A binder for the bacterial transcriptional repressor SmtB homolog has to cover a long, mostly helical surface on which leucine, isoleucine and phenylalanine side chains lie among lysines, arginines and glutamates. The chemical problem is to shield the nonpolar groups from water without burying their charged neighbors unpaired. Every structure and binding outcome here is computed by a predictive model that rates the interface, and none is measured.

The target sequence is: MAEFDEKRSKTLEEILKKLPKEELLYELAELFKIFGDSSRIRILSLLQKEKLCVSEISTLLNLSQSAISHQLRILRQARLVRYKKIGKEVFYELDDDHIEKIFEQGLEHIQEM

The starting minibinder, of 79 residues, is: SDEERERAVAELRAQRDRLRRDYEQSSSESQIAWMAKYVLEVSDYVLKHPALVPSSRIRALTRLPEEAANAIRALEENQ

Predicted starting complex, target first:
């Protein structure tokens, strides 16, 4: 039993090092929760193709500008979209860097398994 | 406690099994599908060594397959 305890302790350390940190697990859960909404997926699909302002997204999806603004606020807080002001217009686009960082952290954990 | 661990493991296994079914029935190659595959692999790893993972970590993980399955279903509805 003592001999197995030492080997188990080293195995435990290896397992814990390969598990995602709780912060990453929380971030992934929030991302999936956001993706679990049809209107948010539709907005993200449009922004994958083009930078768009609220009025354009509203027209393309046939939803009110207030509904689109609300969803964009949620997406921006989750760092899935970002915006840039060009003149007096605000254009939205995907924020791919954040999603990519999450995936690279996850890939490192899995590949070490 | 051991009882809390066993409940967390059972819940994680149930949610992992549901996610795997939804994931395997999906033909999507989207980022959402890739993230769901990652969740399956982490869940499989934890369930391989459940006594060695803190029960709080298992509980924190349990919601992840559920949310991933919801996202997969939403993705399929918009294809």
């Amino acid at each position: 039993m003592a001999e197995f305890d030492e080997k188990r302790s080293k195995t435990l350390e290896e397992i814990l090092k390969k598990l995602p940190k709780e912060e990453l697990l929380y971030e992934l859960a929030e991302l999936f929760k956001i993706f679990g909404d049809s209107s948010r997926i539709r907005i993200l699909s449009l922004l994958q193709k083009e930078k768009l302002c609220v009025s354009e997204i509203s027209t393309l999806l046939n939803l009110s500008q207030s509904a689109i603004s609300h969803q964009l606020r949620i997406l921006r807080q989750a760092r899935l979209v970002r915006y840039k002001k060009i003149g007096k217009e605000v254009f939205y686009e995907l924020d791919d860097d954040h999603i990519e960082k999450i995936f690279e952290q996850g890939l490192e954990h899995i590949q070490e398994m | 406690s051991d009882e809390e661990r066993e409940r967390a493991v059972a819940e994680l296994r149930a949610q992992r099994d549901r996610l795997r079914r939804d994931y395997e029935q999906s033909s999507s190659e989207s980022q959402i599908a890739w993230m769901a595959k990652y969740v399956l692999e982490v869940s499989d790893y934890v369930l391989k060594h459940p006594a060695l993972v803190p029960s709080s970590r298992i509980r924190a993980l349990t919601r992840l397959p559920e949310e991933a399955a919801n996202a997969i279903r939403a993705l399929e509805e918009n294809q």

The binder presents its second and third helices and the loop between them. Each candidate is compared with the parent sequence, meaning the best design so far.

The first candidate swaps proline 54 to valine in the loop and alanine 74 to serine in helix 3, and scores far below the parent sequence. Originally Pro54 touches the target's Leu16 and Ala74 lies against its Gly36, but the variant cannot be placed reliably. A looser loop or a hydroxyl at a close nonpolar contact could each be responsible.

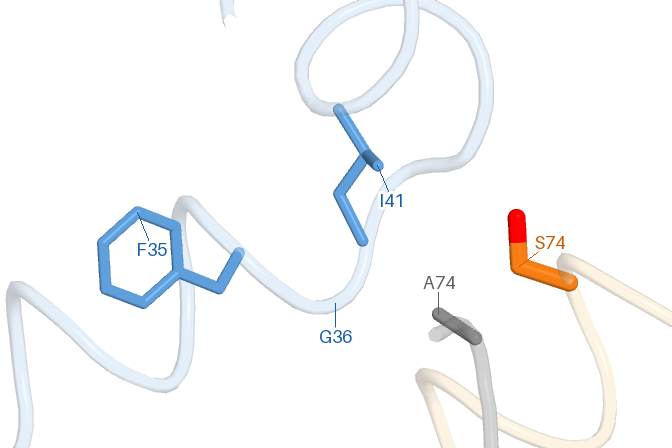
Alanine 74 to serine is overlaid on the parent's pose near Phe35, Gly36 and Ile41, with the old side chain gray, the new one orange and target residues blue. Dashes in these pictures mark polar contacts in a single prediction; the text goes by what most predictions agree on, which may be fewer bonds.

With tryptophan 34 to phenylalanine, in helix 2, predicted affinity falls. The indole rests on the target's Phe103 and Leu107, whereas the phenylalanine variant has no dependable binding geometry. Keeping an aromatic ring here is apparently not enough to preserve the modelled complex.

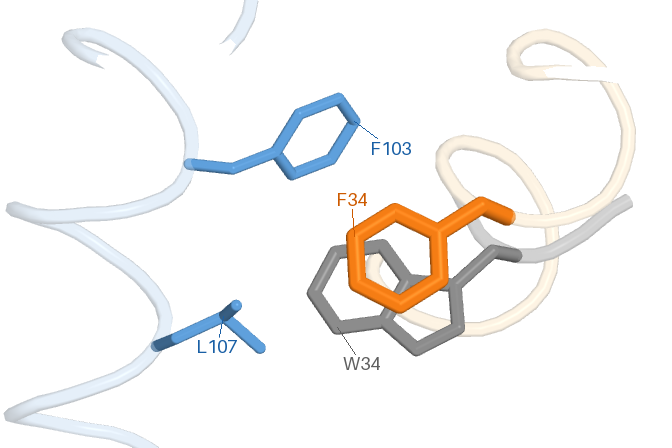
Tryptophan 34 to phenylalanine is shown beside target Phe103 and Leu107.

Pairing valine 42 to arginine with tyrosine 45 to valine, both in helix 2, gives a candidate that greatly underperforms in silico. Val42 meets the target's Pro20, and Tyr45 spans its Ile15, Lys18, Leu19 and Met113. The new arrangement is uncertain, but adding a charge while shrinking a broad side chain plausibly suits this largely nonpolar patch poorly.

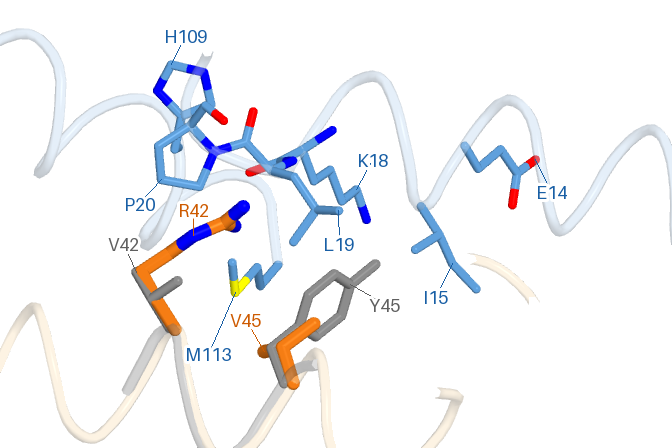
Valine 42 to arginine and tyrosine 45 to valine are superimposed on the parent's pose near target Ile15, Lys18, Leu19 and Pro20.

Tryptophan 34 to aspartate together with valine 42 to leucine scores above the parent sequence. Asp34 gives up the contacts with target Phe103 and Leu107 and finds no lasting partner, while Leu42 reaches the target's Leu19 as well as Pro20. The binder's Met35 also loses target Phe35. Leucine's longer reach is a reasonable explanation for the gain, although neither swap is tested alone. Both are carried forward.

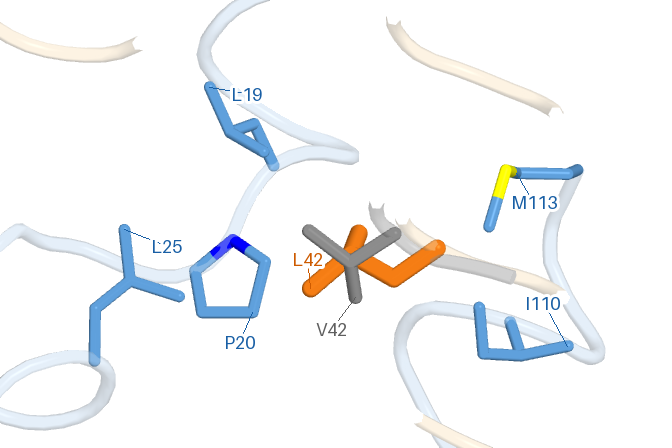
Valine 42 to leucine appears among target Leu19, Pro20, Leu25, Ile110 and Met113.

Predicted affinity falls sharply with glutamate 41 to methionine in helix 2 and leucine 64 to methionine in helix 3. Glu41 only grazes the target's Ile110, but Leu64 sits against its Leu28, Ala29 and Phe32. An unbranched, flexible chain may fit there less well, though no trustworthy complex is available to show it.

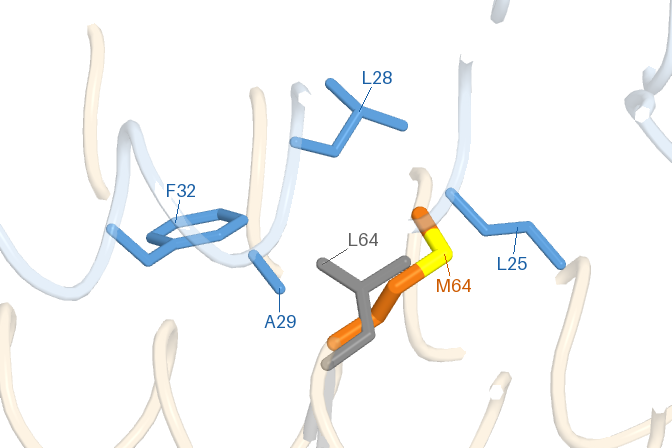
Leucine 64 to methionine is laid onto the parent's pose beside target Leu25, Leu28, Ala29 and Phe32.

On its own, glutamate 41 to methionine is inferior by the score. Met41 makes no persistent contact. Elsewhere the binder's Met35, Val53 and Leu64 gain target Phe35, Leu19 and Leu25, respectively, while Leu42 loses Leu19; these shifts do not readily explain the decline. Because the loss is milder than for the pair, the swap at position 64 probably adds a cost there.

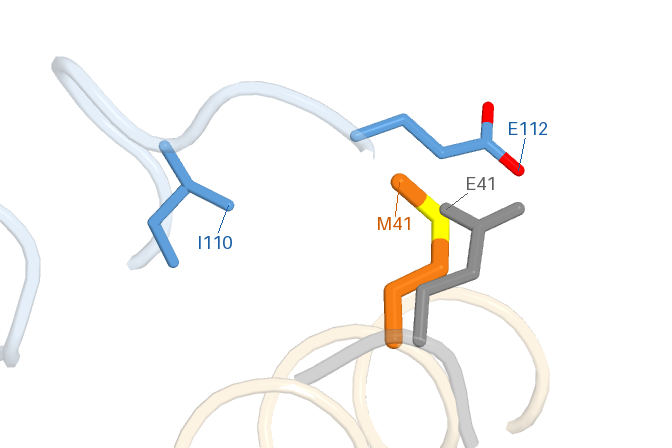
Glutamate 41 to methionine is drawn with target Ile110 and Glu112.

The loop swap histidine 49 to arginine scores about level with the parent sequence and is not retained. The side chain trades the target's Ile15 for its Thr11, and the binder's Arg57 stops packing against target Glu22. One contact seems able to stand in for another along this helix.

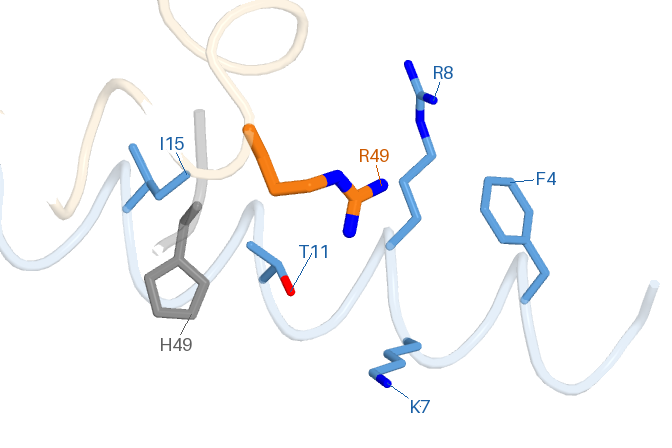
Histidine 49 to arginine is shown near target Arg8, Thr11 and Ile15.

A candidate combining alanine 36 to glutamine, glutamate 41 to aspartate and serine 56 to phenylalanine is far inferior by the score. The original residues, two in helix 2 and one in helix 3, merely brush target Phe32, Ile110 and Glu22, respectively. The variant has no reliable placement. The larger side chains may lack room, but such faint contacts do not identify a cause.

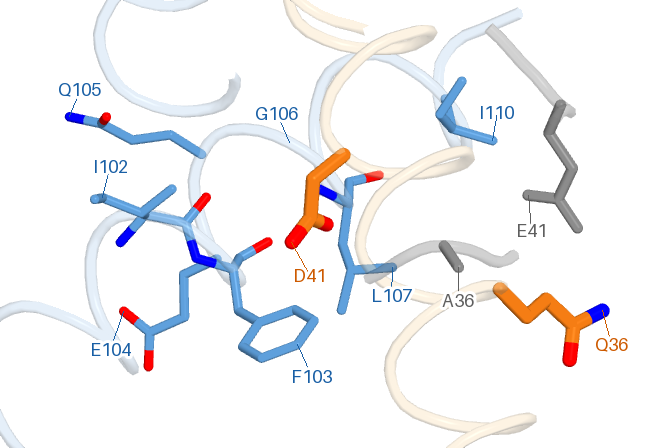
Alanine 36 to glutamine and glutamate 41 to aspartate are overlaid on the parent's pose with target Phe103, Leu107 and Ile110.

Changing leucine 61 to lysine and glutamate 67 to valine in helix 3 makes predicted affinity fall steeply. In the parent sequence Leu61 covers the target's Leu25, and Glu67 lies along its Phe32 and Lys33. The new contacts cannot be assigned, but a charge facing leucine and the removal of an acid beside lysine are both plausible penalties.

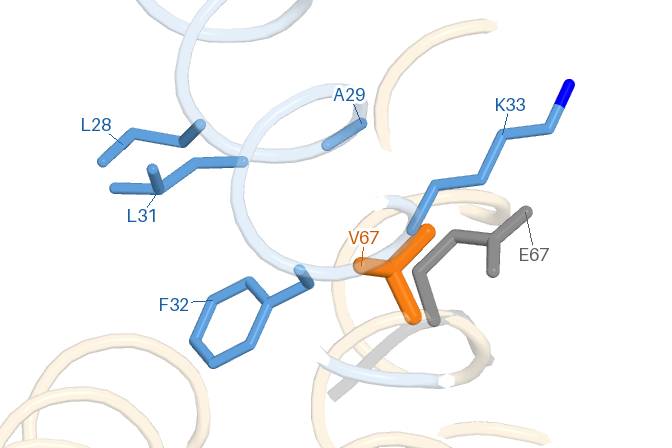
Glutamate 67 to valine is placed on the parent's pose near target Ala29, Phe32 and Lys33.

Glutamine 31 to methionine and alanine 36 to leucine in helix 2, with alanine 71 to lysine in helix 3, score far below the parent sequence. Gln31 contacts target Phe103, Ala36 skims Phe32, and Ala71 nestles against Phe32 and Phe35. Lysine could be costly to desolvate between those target rings, although three simultaneous swaps and an uncertain complex leave this a conjecture.

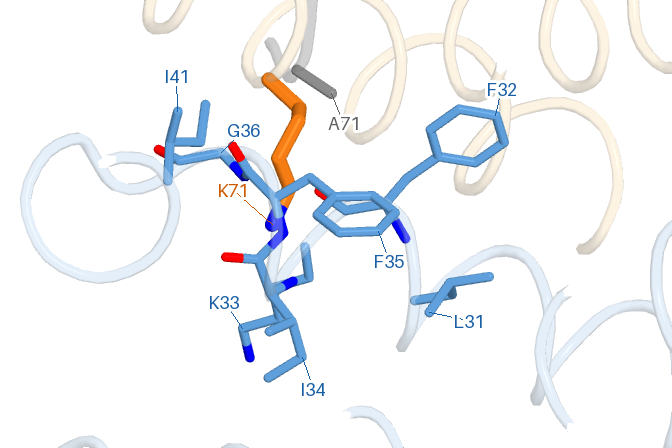
Alanine 71 to lysine is superimposed on the parent's pose beside target Phe32, Phe35 and Gly36.

Asparagine 78 to alanine, near the end of helix 3, outperforms the parent sequence in silico. Asn78 hydrogen bonds to the target's Ser38 and touches its Ile41 and Arg42; Ala78 forfeits the bond but lies against all three. The amide may not repay the cost of leaving water, and alanine also favors a helix. This swap joins the parent sequence.

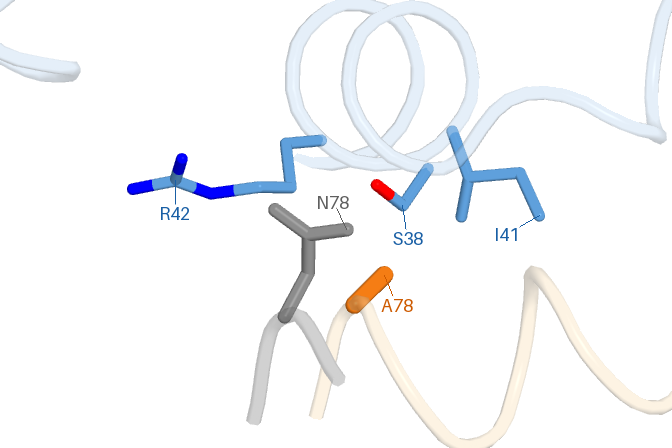
Asparagine 78 to alanine is shown against target Ser38, Ile41 and Arg42.

Predicted affinity hardly moves with tyrosine 45 to leucine, so the parent sequence stands. Leucine keeps target Ile15 and Lys18 but misses Met113. The binder's Val46 gains target Leu19, while its Leu52 and Arg57 lose their packing with Ile15 and Glu22, respectively. The aromatic ring therefore appears dispensable.

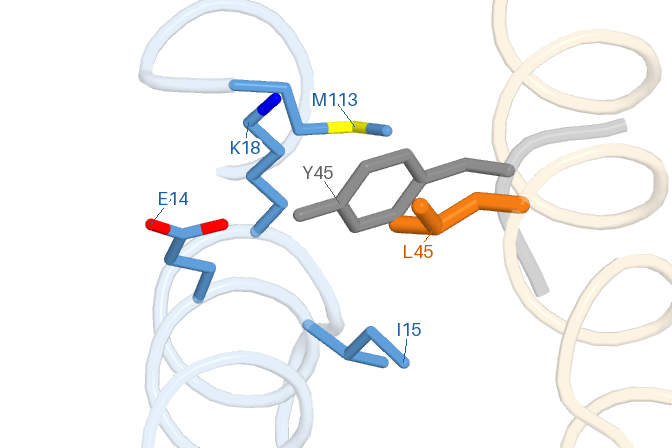
Tyrosine 45 to leucine is drawn beside target Glu14, Ile15, Lys18 and Met113.

Arginine 57 to glutamate, early in helix 3, performs comparably in silico and is not adopted. Arginine touches the target's Leu19 and Glu22; glutamate keeps the former and brings a like charge close to the latter. The binder's Leu42 also loses Leu19. Tolerance of this reversal suggests that charge pairing contributes little here, perhaps because water screens it.

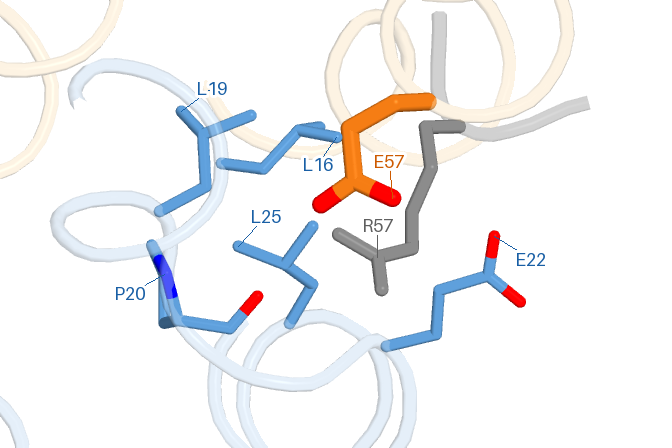
Arginine 57 to glutamate appears near target Leu19, Pro20 and Glu22.

Together, tyrosine 38 to isoleucine in helix 2, tyrosine 45 to glutamate and alanine 71 to tryptophan score on a par with the parent sequence. Ile38 retains target Ile110 but loses Gly106 and His109. Glu45 exchanges tyrosine's packing for a salt bridge to target Lys18, and Trp71 adds target Phe103 to Phe32 and Phe35. Several other nonpolar contacts rearrange, so gains may be offsetting losses. None of these swaps is kept.

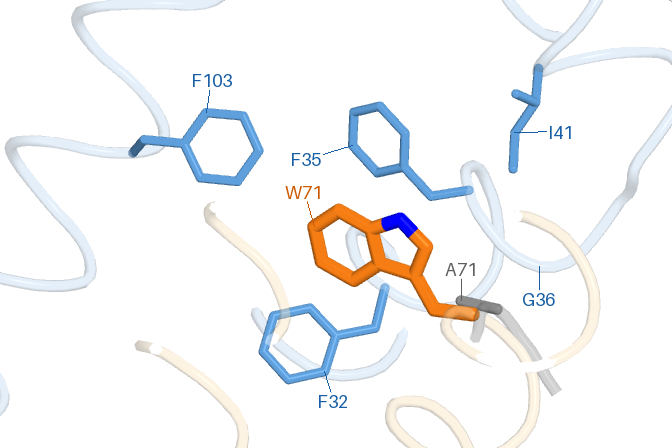
Alanine 71 to tryptophan is shown among target Phe32, Phe35 and Phe103.

Alanine 71 to isoleucine is roughly equivalent by the score, and alanine stays. Isoleucine meets the same target rings, Phe32 and Phe35. The binder's Met35 and Val46 pick up target Phe35 and Leu19, while its Glu77 leaves Ser38. Extra nonpolar bulk seems to be accommodated without benefit.

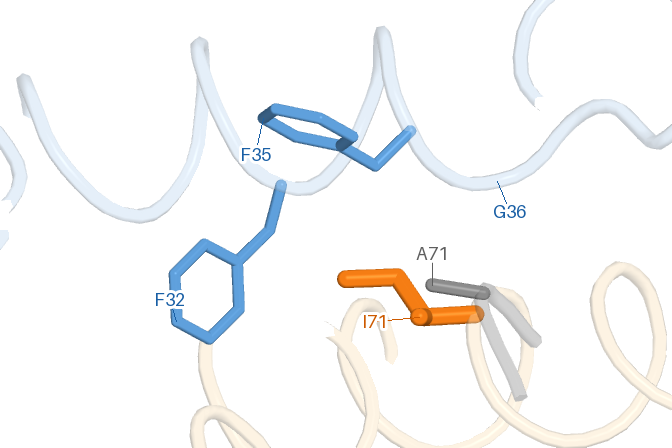
Alanine 71 to isoleucine is drawn with target Phe32, Phe35 and Gly36.

With aspartate 34 to tryptophan, tyrosine 45 to leucine and leucine 64 to alanine, predicted affinity rises. Trp34, like the aspartate, has no stable target partner, and Leu45 again keeps target Ile15 and Lys18. Ala64 touches only target Ala29, relinquishing Leu28 and Phe32. Elsewhere the binder's Ile32 and Val46 gain target Ile41 and Leu19, while its Tyr38 and Leu52 lose His109 and Ile15. A smaller residue at position 64 might let the helices settle differently, but the gain cannot be assigned to one swap. All three are kept.

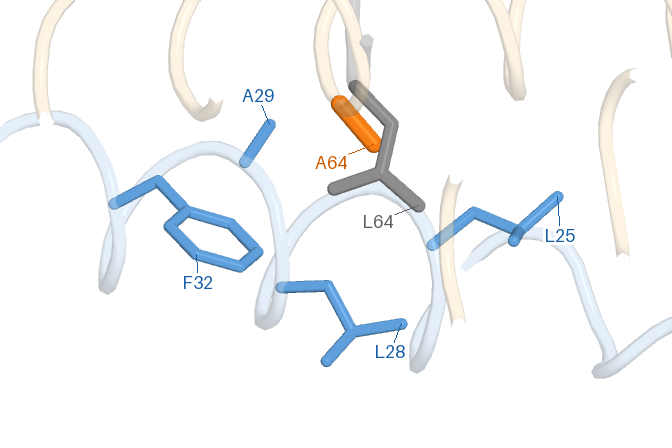
Leucine 64 to alanine is shown beside target Leu25, Leu28, Ala29 and Phe32.

This candidate is the best overall, scoring far above the starting design with a confidently predicted interface. It differs from the start by Leu42, Leu45, Ala64 and Ala78, position 34 having returned to tryptophan.

Its sequence is: SDEERERAVAELRAQRDRLRRDYEQSSSESQIAWMAKYVLELSDLVLKHPALVPSSRIRALTRAPEEAANAIRALEEAQ

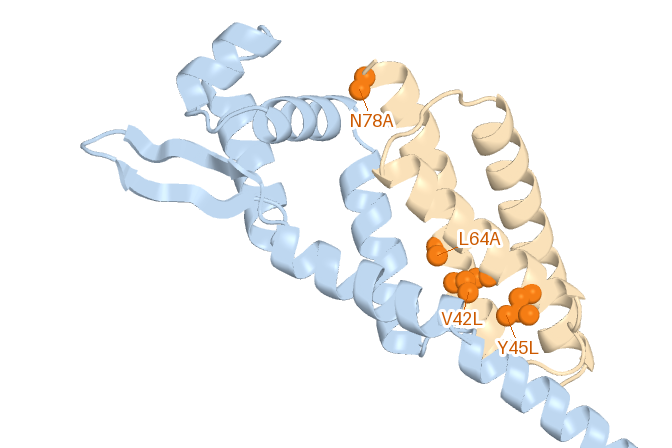
The whole final complex shows the target in pale blue and the binder in pale orange, with side chains that differ from the start as orange spheres.

For this target, the predictions favor an extended, largely nonpolar binding face. At its center, the binder's Ile32, Met35, Val39, Ala68 and Ala71 cover target Phe32 and Phe35. Toward one end, its Leu42, Leu45, Val46 and Leu61 meet target Ile15, Leu19, Pro20 and Leu25. Along helix 3 the best design uses alanine at positions 64, 74 and 78, with the clearest evidence at 78, where a methyl group outranks a hydrogen-bonding amide. There is latitude at positions 45, 49 and 57, and position 71 accepts larger nonpolar side chains.

The predictions disfavor methionine at binder position 41, probably also at 64, and phenylalanine in place of tryptophan at 34. They also argue against positive charges at positions 42, 61 and 71, which face nonpolar target residues, and against changing Pro54 and Ala74 together, although these last warnings rest entirely on candidates with multiple swaps.